The target is a STAS domain-containing protein from Methanomicrobiales, an order of methane-producing archaea. The site is a largely helical surface with adjoining loops, where hydrophobic side chains lie among charged ones. The binder is an antibody Fv. Its residues are marked VH or VL, target residues carry no chain label, and numbering is sequential along each chain.

Target sequence: MTSENTEINLLHTLRKEAGSALKVDIWYEGEIWVFHPVGSIDTGTCGDLEVTLIEGIQQGMRWIVLDMTDVRYISSAGIRVLILGAKTLKQKNGELKLSTLNKTVEEIIQMTGLKKVIPVYPDNQSAIHSFSTKE

Starting design: VH: QVQLVQSGAEVKKPGASVKVSCKASGYTFDFDSMHWVRQAPGQGLEWMGRIDPDDGETKYAPRLQDRVTMTRDTSTSTVYMELSSLRSEDTAVYYCARQDLLSLEYWGQGTTVTVSS VL: DVVMTQSPLSLPVTLGQPASISCKSSQSLSAGGGVSLLNWFQQRPGQSPRRLIYEISNRSSGVPDRFSGSGSGTDFTLKISRVEAEDVGVYYCMQLSHFPPTFGQGTRLEIK

Predicted starting complex, target first:
């Protein structure tokens, strides 16, 4: 099978490199893209997420939900990647939104004040729906 | 480049109050709480509290919460720390420090406050 | 309050030799399995504190690679692989994981 489910995207080839520490599954619904990283987003893994986000934006993605269901924790290095992604999308009239934070990640996000810039939702469906109620 | 510039040295009598300012300048991605930390002569660092400059929410060290007030003026990017009912043990250098994500990356030059009878 | 205990409090070191500073917290800084917000600061004589290390082991920009941080849970270490004259000062650990934030009592590094 050359593609999975609703996803037809060359970004999967970006994870062919040996030693990738962060798996990022990508799906879409209409014009909204859902990125699902699995594991922790830290100094050793945040580069994988950054490449995936930036290359997706360069290929035309504008409305992105980052599904944090399987993200155990996030470091300052990971947070800087989220900020970069959000800023890059904003410059292109897009938006990054987060969904499904665990308690630890939510506390970290609150401590940084990041919720003021990147909206957070309890699940993917509420995040996806939020794009249709605006703009 | 981020800079934190504090107001000048103060000499106060016991029972008075002091208000120290900290003006932030430079480009940053703006999620910053501003913290205040003091250091008595020859002593270590003591955290006093923090203020979120966008909504003014504050948290104070329990030991000081009855005497410390932090405020801000968003139009000038300035935060203020006021300490009341001064005692000789409040003699210290007072620093502002800006939180950058999960750490205190930027520090002001310090403001010496001397409380003498 | 989380108590941060540094040892030693005074650290005389011969130039070019390694130095190691311990910081122990009274509670685990891995709140719920999260990121331990353990920082190291250097304060040179007459100066403001300067951040050296954040999140246990990440060096701040401009900090020489002879400085390294390590640890987990309650036990943390700052190492200087080869002490230089400019390293004289007081070193503080600080935690931001628990309210209120707290500092260690400081370690004075001196050249003997």
């Amino acid at each position: 099978m050359t593609s999975e489910n609703t996803e037809i995207n060359l970004l999967h080839t970006l994870r062919k490199e040996a030693g990738s520490a962060l798996k990022v599954d990508i799906w879409y619904e209409g014009e909204i893209w859902v990125f699902h990283p699995v594991g922790s987003i830290d100094t050793g893994t945040c580069g994988d997420l950054e490449v995936t986000l930036i290359e997706g934006i360069q290929q035309g993605m504008r409305w992105i939900v980052l599904d944090m269901t399987d993200v155990r924790y996030i470091s300052s290095a990971g947070i800087r990647v989220l900020i970069l992604g959000a800023k890059t999308l904003k410059q292109k009239n897009g938006e990054l939104k987060l969904s499904t934070l665990n308690k630890t990640v939510e506390e970290i996000i609150q401590m940084t004040g990041l919720k003021k810039v990147i909206p957070v939702y309890p699940d993917n469906q509420s995040a996806i729906h939020s794009f249709s109620t605006k703009e | 480049q981020v800079q934190l510039v504090q107001s000048g040295a103060e000499v106060k009598k016991p029972g008075a109050s002091v208000k120290v300012s900290c003006k932030a300048s430079g480009y940053t991605f703006d999620f910053d709480s501003m913290h205040w930390v003091r250091q008595a002569p020859g002593q270590g660092l003591e955290w006093m509290g923090r203020i979120d400059p966008d909504d003014g929410e504050t948290k104070y060290a329990p030991r000081l919460q009855d005497r410390v007030t932090m405020t801000r003026d968003t139009s000038t990017s300035t935060v203020y720390m006021e300490l009341s009912s001064l005692r000789s043990e409040d003699t210290a250098v007072y620093y502002c420090a800006r939180q950058d994500l999960l750490s205190l990356e930027y520090w002001g030059q310090g403001t010496t406050v001397t409380v003498s009878s | 309050d989380v108590v941060m205990t540094q040892s030693p409090l005074s650290l005389p070191v011969t130039l070019g030799q390694p130095a190691s500073i311990s910081c122990k917290s009274s509670q685990s800084l891995s709140a719920g399995g999260g990121v331990s917000l353990l920082n190291w600061f250097q304060q040179r004589p007459g100066q403001s504190p300067r951040r050296l290390i954040y999140e246990i082991s990440n060096r701040s920009s401009g900090v020489p690679d002879r400085f390294s941080g390590s640890g987990s849970g309650t036990d943390f270490t700052l190492k200087i692989s080869r002490v230089e004259a400019e390293d004289v000062g007081v070193y503080y650990c600080m935690q931001l994981s628990h309210f209120p934030p707290t500092f260690g009592q400081g370690t004075r590094l001196e050249i003997k």

In the starting complex, CDR-H3 lies against I79, R80, I108 and M111. The other VH loops reach I83 and the stretch from G113 to V117, while VL meets Y73, S76, I108 and M111. All structures here are computed, so every effect on binding is a prediction rather than a measurement.

## Round 1: VH F31Y + VL Y54F

VH F31, in CDR-H1, rests against G113, L114 and V117, while the framework residue VL Y54 only grazes S76. Adding a hydroxyl to the first ring and removing one from the second comes out behind the starting design in the prediction. The variant has no reliable modeled placement. Burying a new hydroxyl near hydrophobic residues may be costly, but either substitution could be responsible.

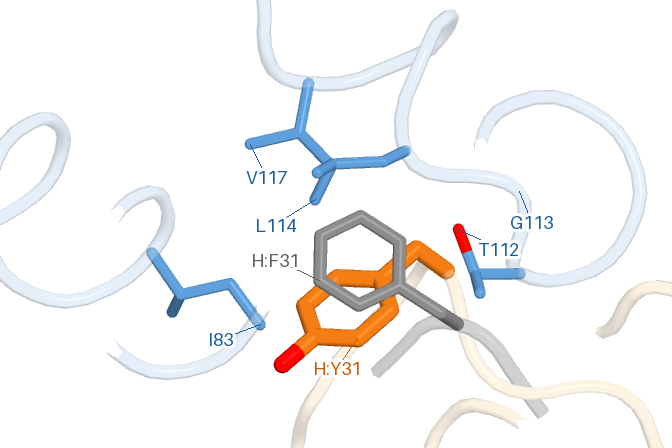
VH F31Y near G113, L114 and V117, with the old side chain in gray, the new one in orange and target residues in blue. In every panel, a dashed line is a polar contact in that particular model; the description keeps to bonds found in a majority of the models.

## Round 2: VH D54N + VL L37D

VH D54, in CDR-H2, forms a salt bridge with K116, and VL L37, in CDR-L1, touches M111. Substituting both gives a large predicted loss, leaving the binding geometry uncertain. Two explanations are plausible: asparagine lacks the charge that complements the lysine, and aspartate puts a charge beside a nonpolar methionine.

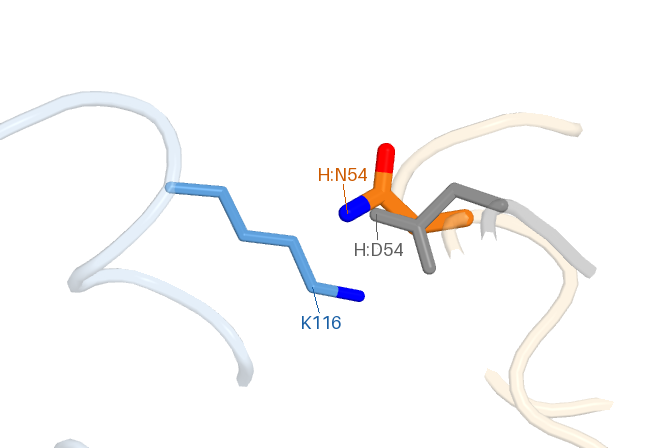
VH D54N beside K116, with the variant laid onto the earlier design's pose.

## Round 3: VH Y27Q

VH Y27 belongs to CDR-H1 and makes no consistent contact with the target in the starting design. Glutamine here is predicted to be neutral. It finds no lasting partner either, which probably explains the indifference, and the tyrosine stays.

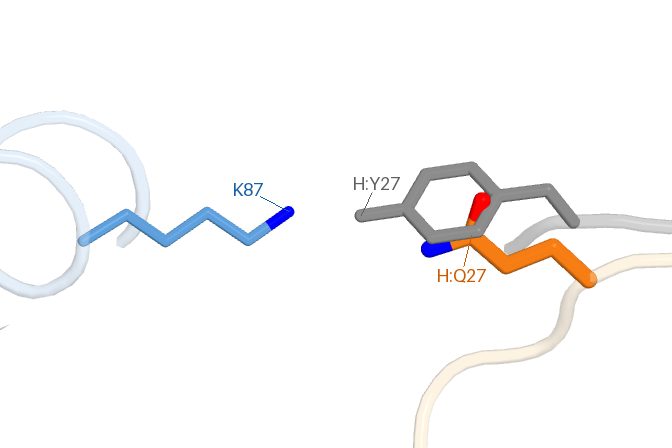
VH Y27Q shown with K87 of the target.

## Round 4: VH D52E + VL G32I

VH D52, in CDR-H2, also pairs with K116, whereas VL G32, in CDR-L1, has no stable contact. Together the substitutions are expected to reduce affinity sharply. No dependable arrangement of the complex emerges. The longer acid may misalign the salt bridge, or the branched isoleucine may strain a loop shaped around glycine.

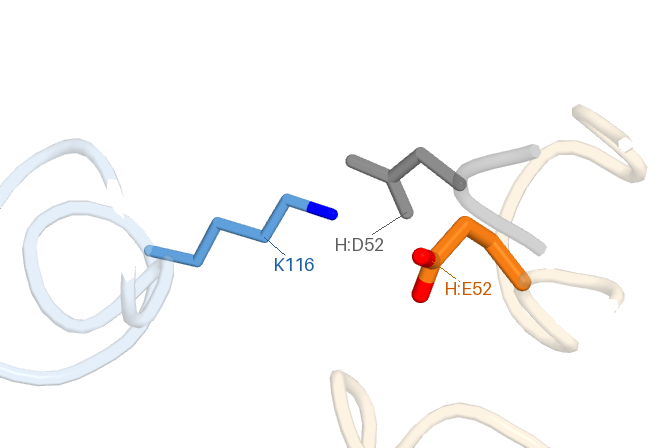
VH D52E shown with K116 of the target.

## Round 5: VH L102S

VH L102, in CDR-H3, nestles among I79, I108, M111 and T112. With serine in its place, the design comes out far behind in the prediction and cannot be positioned on the target with confidence. Because this substitution stands alone, the loss can be assigned to it. A small polar side chain presumably cannot cover the hydrophobic patch that leucine occupies.

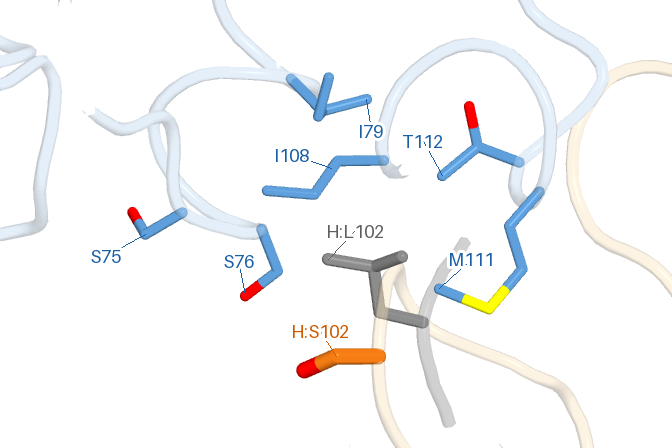
VH L102S among I79, I108, M111 and T112.

## Round 6: VL G32P + VL L37G

Both positions lie in CDR-L1, where VL G32 has no regular partner and VL L37 leans on M111. The pair is predicted to be strongly deleterious, so the starting design remains the best design so far. The modeled complex is too uncertain to show why. Proline restricts the backbone and glycine removes the side chain that meets M111, and either change could unsettle the loop.

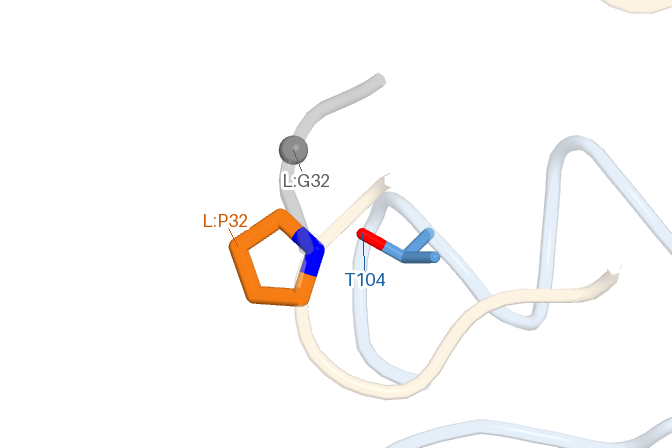
VL G32P near T104, with the variant superimposed on the earlier design's pose.

## Round 7: VH F29E + VH S33F

In CDR-H1, VH F29 lies against I83, while VH S33 makes no persistent contact. This combination is a predicted gain and becomes the best design so far. VH E29 trades the hydrophobic contact for a salt bridge with K87, and VH F33 settles against G113. Glycine leaves its backbone accessible, which may suit a flat aromatic ring. The charge pair, the new packing or both could account for the gain.

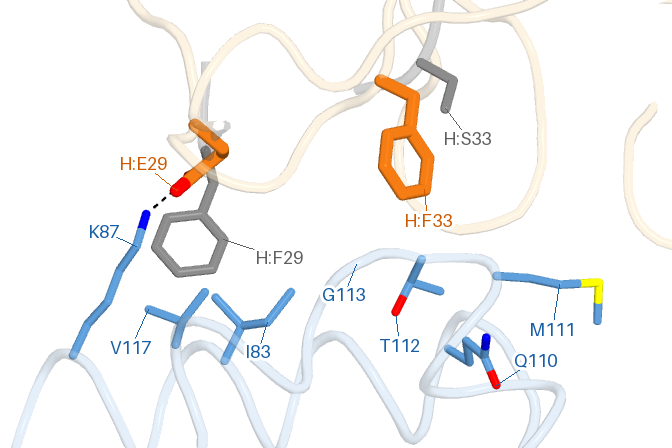
VH F29E + VH S33F with target residues including I83, K87 and G113.

## Round 8: VH F33D

Aspartate replaces the newly introduced ring that covers G113, with VH E29 left in place. The outcome is a predicted loss, and phenylalanine is kept. VH D33 holds no steady contact. Elsewhere, VH F31 loses L114 and VH Y27 loses a hydrogen bond it has by now formed with K87, although the VL G32 backbone gains one to T104. The ring seems useful in its own right, perhaps also by steadying CDR-H1.

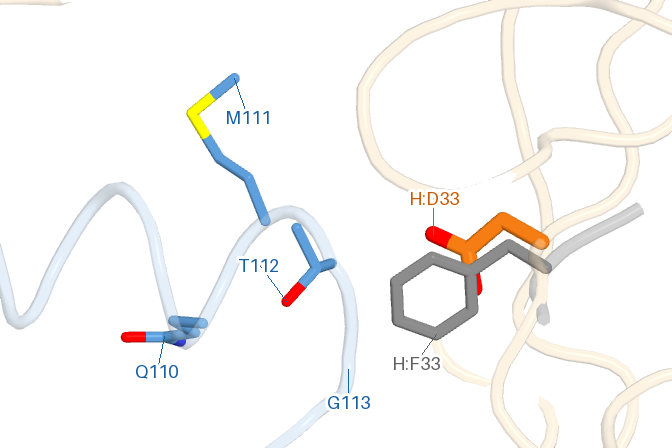
VH F33D beside Q110, M111, T112 and G113.

## Round 9: VH D55K + VL E55Y

In the best design so far, VH D55 of CDR-H2 forms a salt bridge with K116, and VL E55 of CDR-L2 hydrogen-bonds to the backbone and side chain of S76. Changing both is expected to reduce affinity greatly. The variant adopts no well-defined binding mode. Lysine would probably repel K116, and a bulky tyrosine is unlikely to reproduce the carboxylate's hydrogen bonds, but their effects cannot be separated.

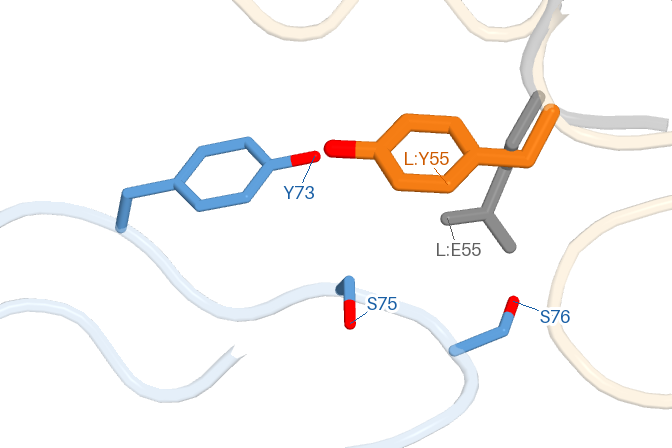
VL E55Y near Y73, S75 and S76, with the variant overlaid on the earlier design's pose.

## Round 10: VH D54Q + VH L101S

VH D54 pairs with K116, and VH L101, in CDR-H3, lies across S76, I79 and R80. The variant comes out behind in the prediction. VH Q54 merely brushes G113, K116 and V117. VH S101 still touches S76 and I79 and adds a hydrogen bond to the S76 backbone, but no longer reaches R80.

Other contacts appear: VH E57 forms a salt bridge with K116, VH F33 meets T112, and VL Y54 presses against S76. These apparently fail to make up for the original charge pair and leucine packing.

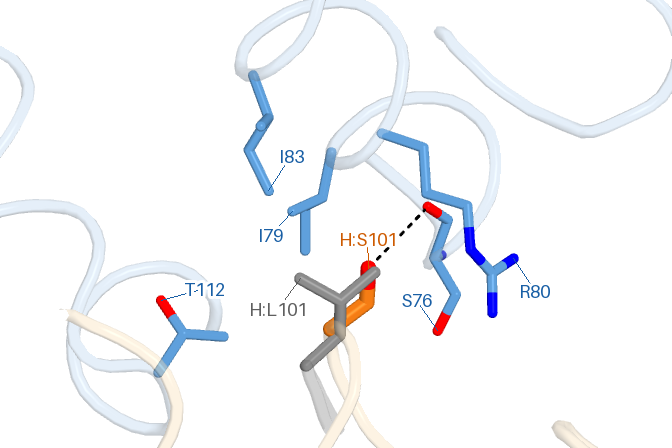
VH L101S with S76, I79 and R80 among the surrounding target residues.

## Round 11: VH L101H

The same leucine, in contact with S76, I79 and R80, now changes alone. Histidine brings a large predicted loss and yields no trustworthy model of the complex. Its rigid, polar ring may fit poorly where an aliphatic side chain lies against I79. A preference for nonpolar packing here would also agree with the serine variant.

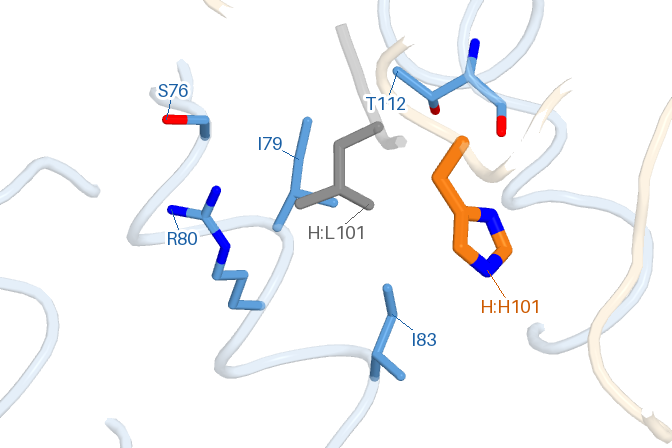
VH L101H amid S76, I79, R80, I83 and T112.

## Round 12: VL A31Y + VL L96M

VL A31, in CDR-L1, has no sustained contact, and VL L96, in CDR-L3, only skims M111. The two substitutions are predicted to be beneficial, and both are carried forward. VL Y31 packs against T104 and E107 and hydrogen-bonds to the latter, while VL M96 remains at the fringe of M111. The tyrosine offers a plausible explanation, since it reaches a helix that alanine does not, but neither substitution is tested alone.

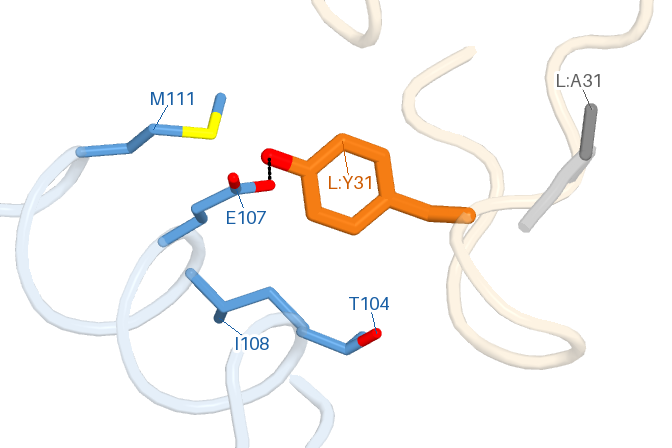
VL A31Y near T104, E107, I108 and M111, with the old binder laid onto the new pose.

## Round 13: VL V35L

VL V35, in CDR-L1, touches Y73 in the best design so far. Leucine is expected to enhance affinity and is retained. It keeps the Y73 contact and also reaches S75 and I108. The longer nonpolar side chain probably fills the space between the target's loop and helix more completely.

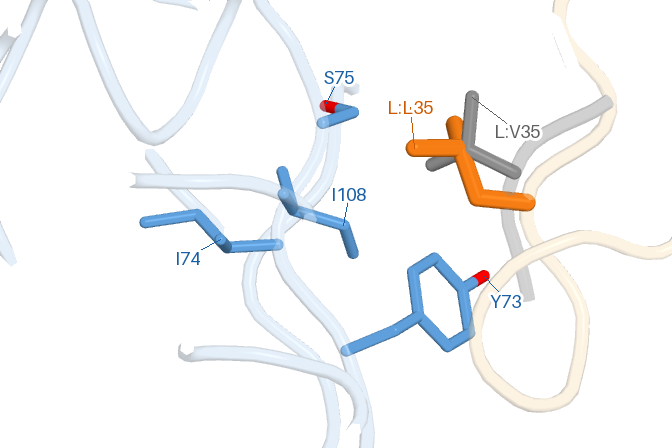
VL V35L beside Y73, I74, S75 and I108.

## Round 14: VL L35A

Alanine replaces the leucine that spans Y73, S75 and I108. This is predicted to be deleterious, so leucine stays. Only the Y73 contact survives. With both valine and alanine behind leucine, reach appears to be what matters at this position.

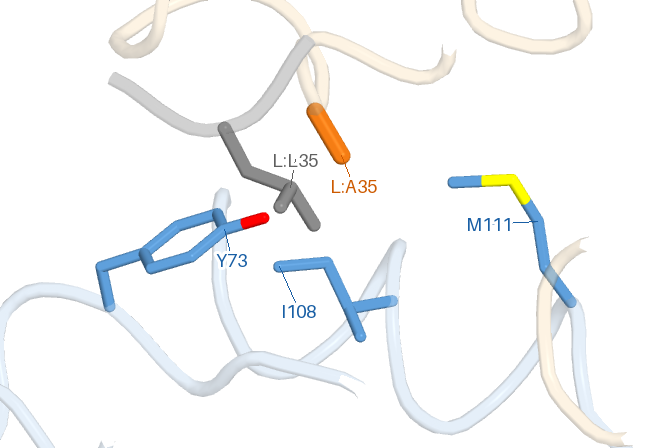
VL L35A with Y73, I108 and M111, the old binder superimposed on the new pose.

## Round 15: VH D100E

VH D100, in CDR-H3, forms a salt bridge with R80. Glutamate comes out about level in the prediction, and aspartate is kept. The salt bridge persists, probably because the long, flexible arginine can accommodate an extra methylene in its partner.

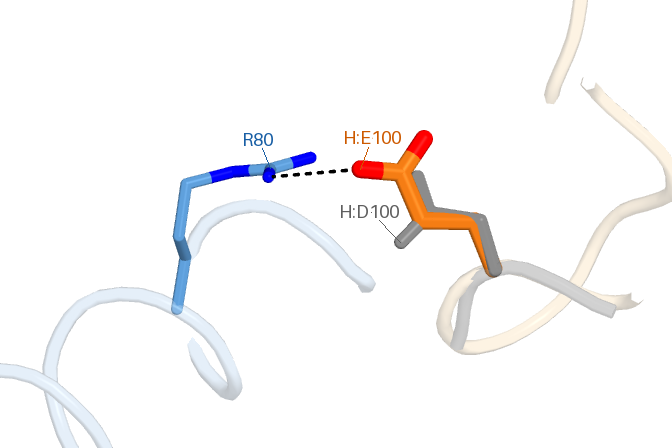
VH D100E shown with R80 of the target.

## What the predictions favor

The best design overall is the one from round 13, which carries VH F29E + VH S33F + VL A31Y + VL V35L + VL L96M. It comes out far ahead of the starting design in the prediction, and its interface is modeled with confidence.

Final design: VH: QVQLVQSGAEVKKPGASVKVSCKASGYTEDFDFMHWVRQAPGQGLEWMGRIDPDDGETKYAPRLQDRVTMTRDTSTSTVYMELSSLRSEDTAVYYCARQDLLSLEYWGQGTTVTVSS VL: DVVMTQSPLSLPVTLGQPASISCKSSQSLSYGGGLSLLNWFQQRPGQSPRRLIYEISNRSSGVPDRFSGSGSGTDFTLKISRVEAEDVGVYYCMQMSHFPPTFGQGTRLEIK

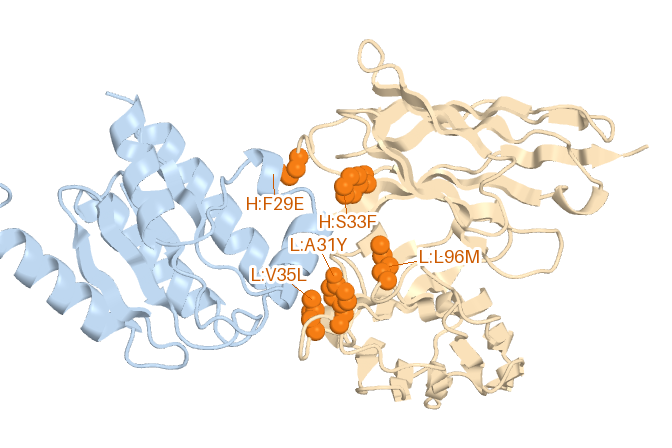
The whole final complex, with the target in pale blue, the binder in pale orange and side chains that differ from the start as orange spheres.

The predictions favor a hydrophobic center, with VH L101 and VH L102 covering the surface around I79, I108 and M111. CDR-L1 extends this packing through VL L37 on M111 and VL L35, which is long enough to span Y73 and I108. Aromatic rings flank the center: VH F31 lies along G113, L114, K116 and V117, and phenylalanine is preferred to aspartate at VH position 33. VL Y31 rests on I108 and M111 in the final model, so its earlier hydrogen bond to E107 should not be regarded as fixed.

Around this packing, the favored designs meet the target's basic residues with acids: VH E29 faces K87, VH D52 and VH D54 face K116, and either aspartate or glutamate at VH position 100 faces R80. Hydrogen bonds from VL E55 to S76 and from VH Q99 to the M111 backbone complete the interface.

The clearest things to avoid are polar replacements for the CDR-H3 leucines and a short side chain at VL position 35. Disturbing the CDR-H2 aspartates, VH F31, VL G32, VL L37 or VL E55 also accompanies predicted losses, though that evidence comes only from paired substitutions.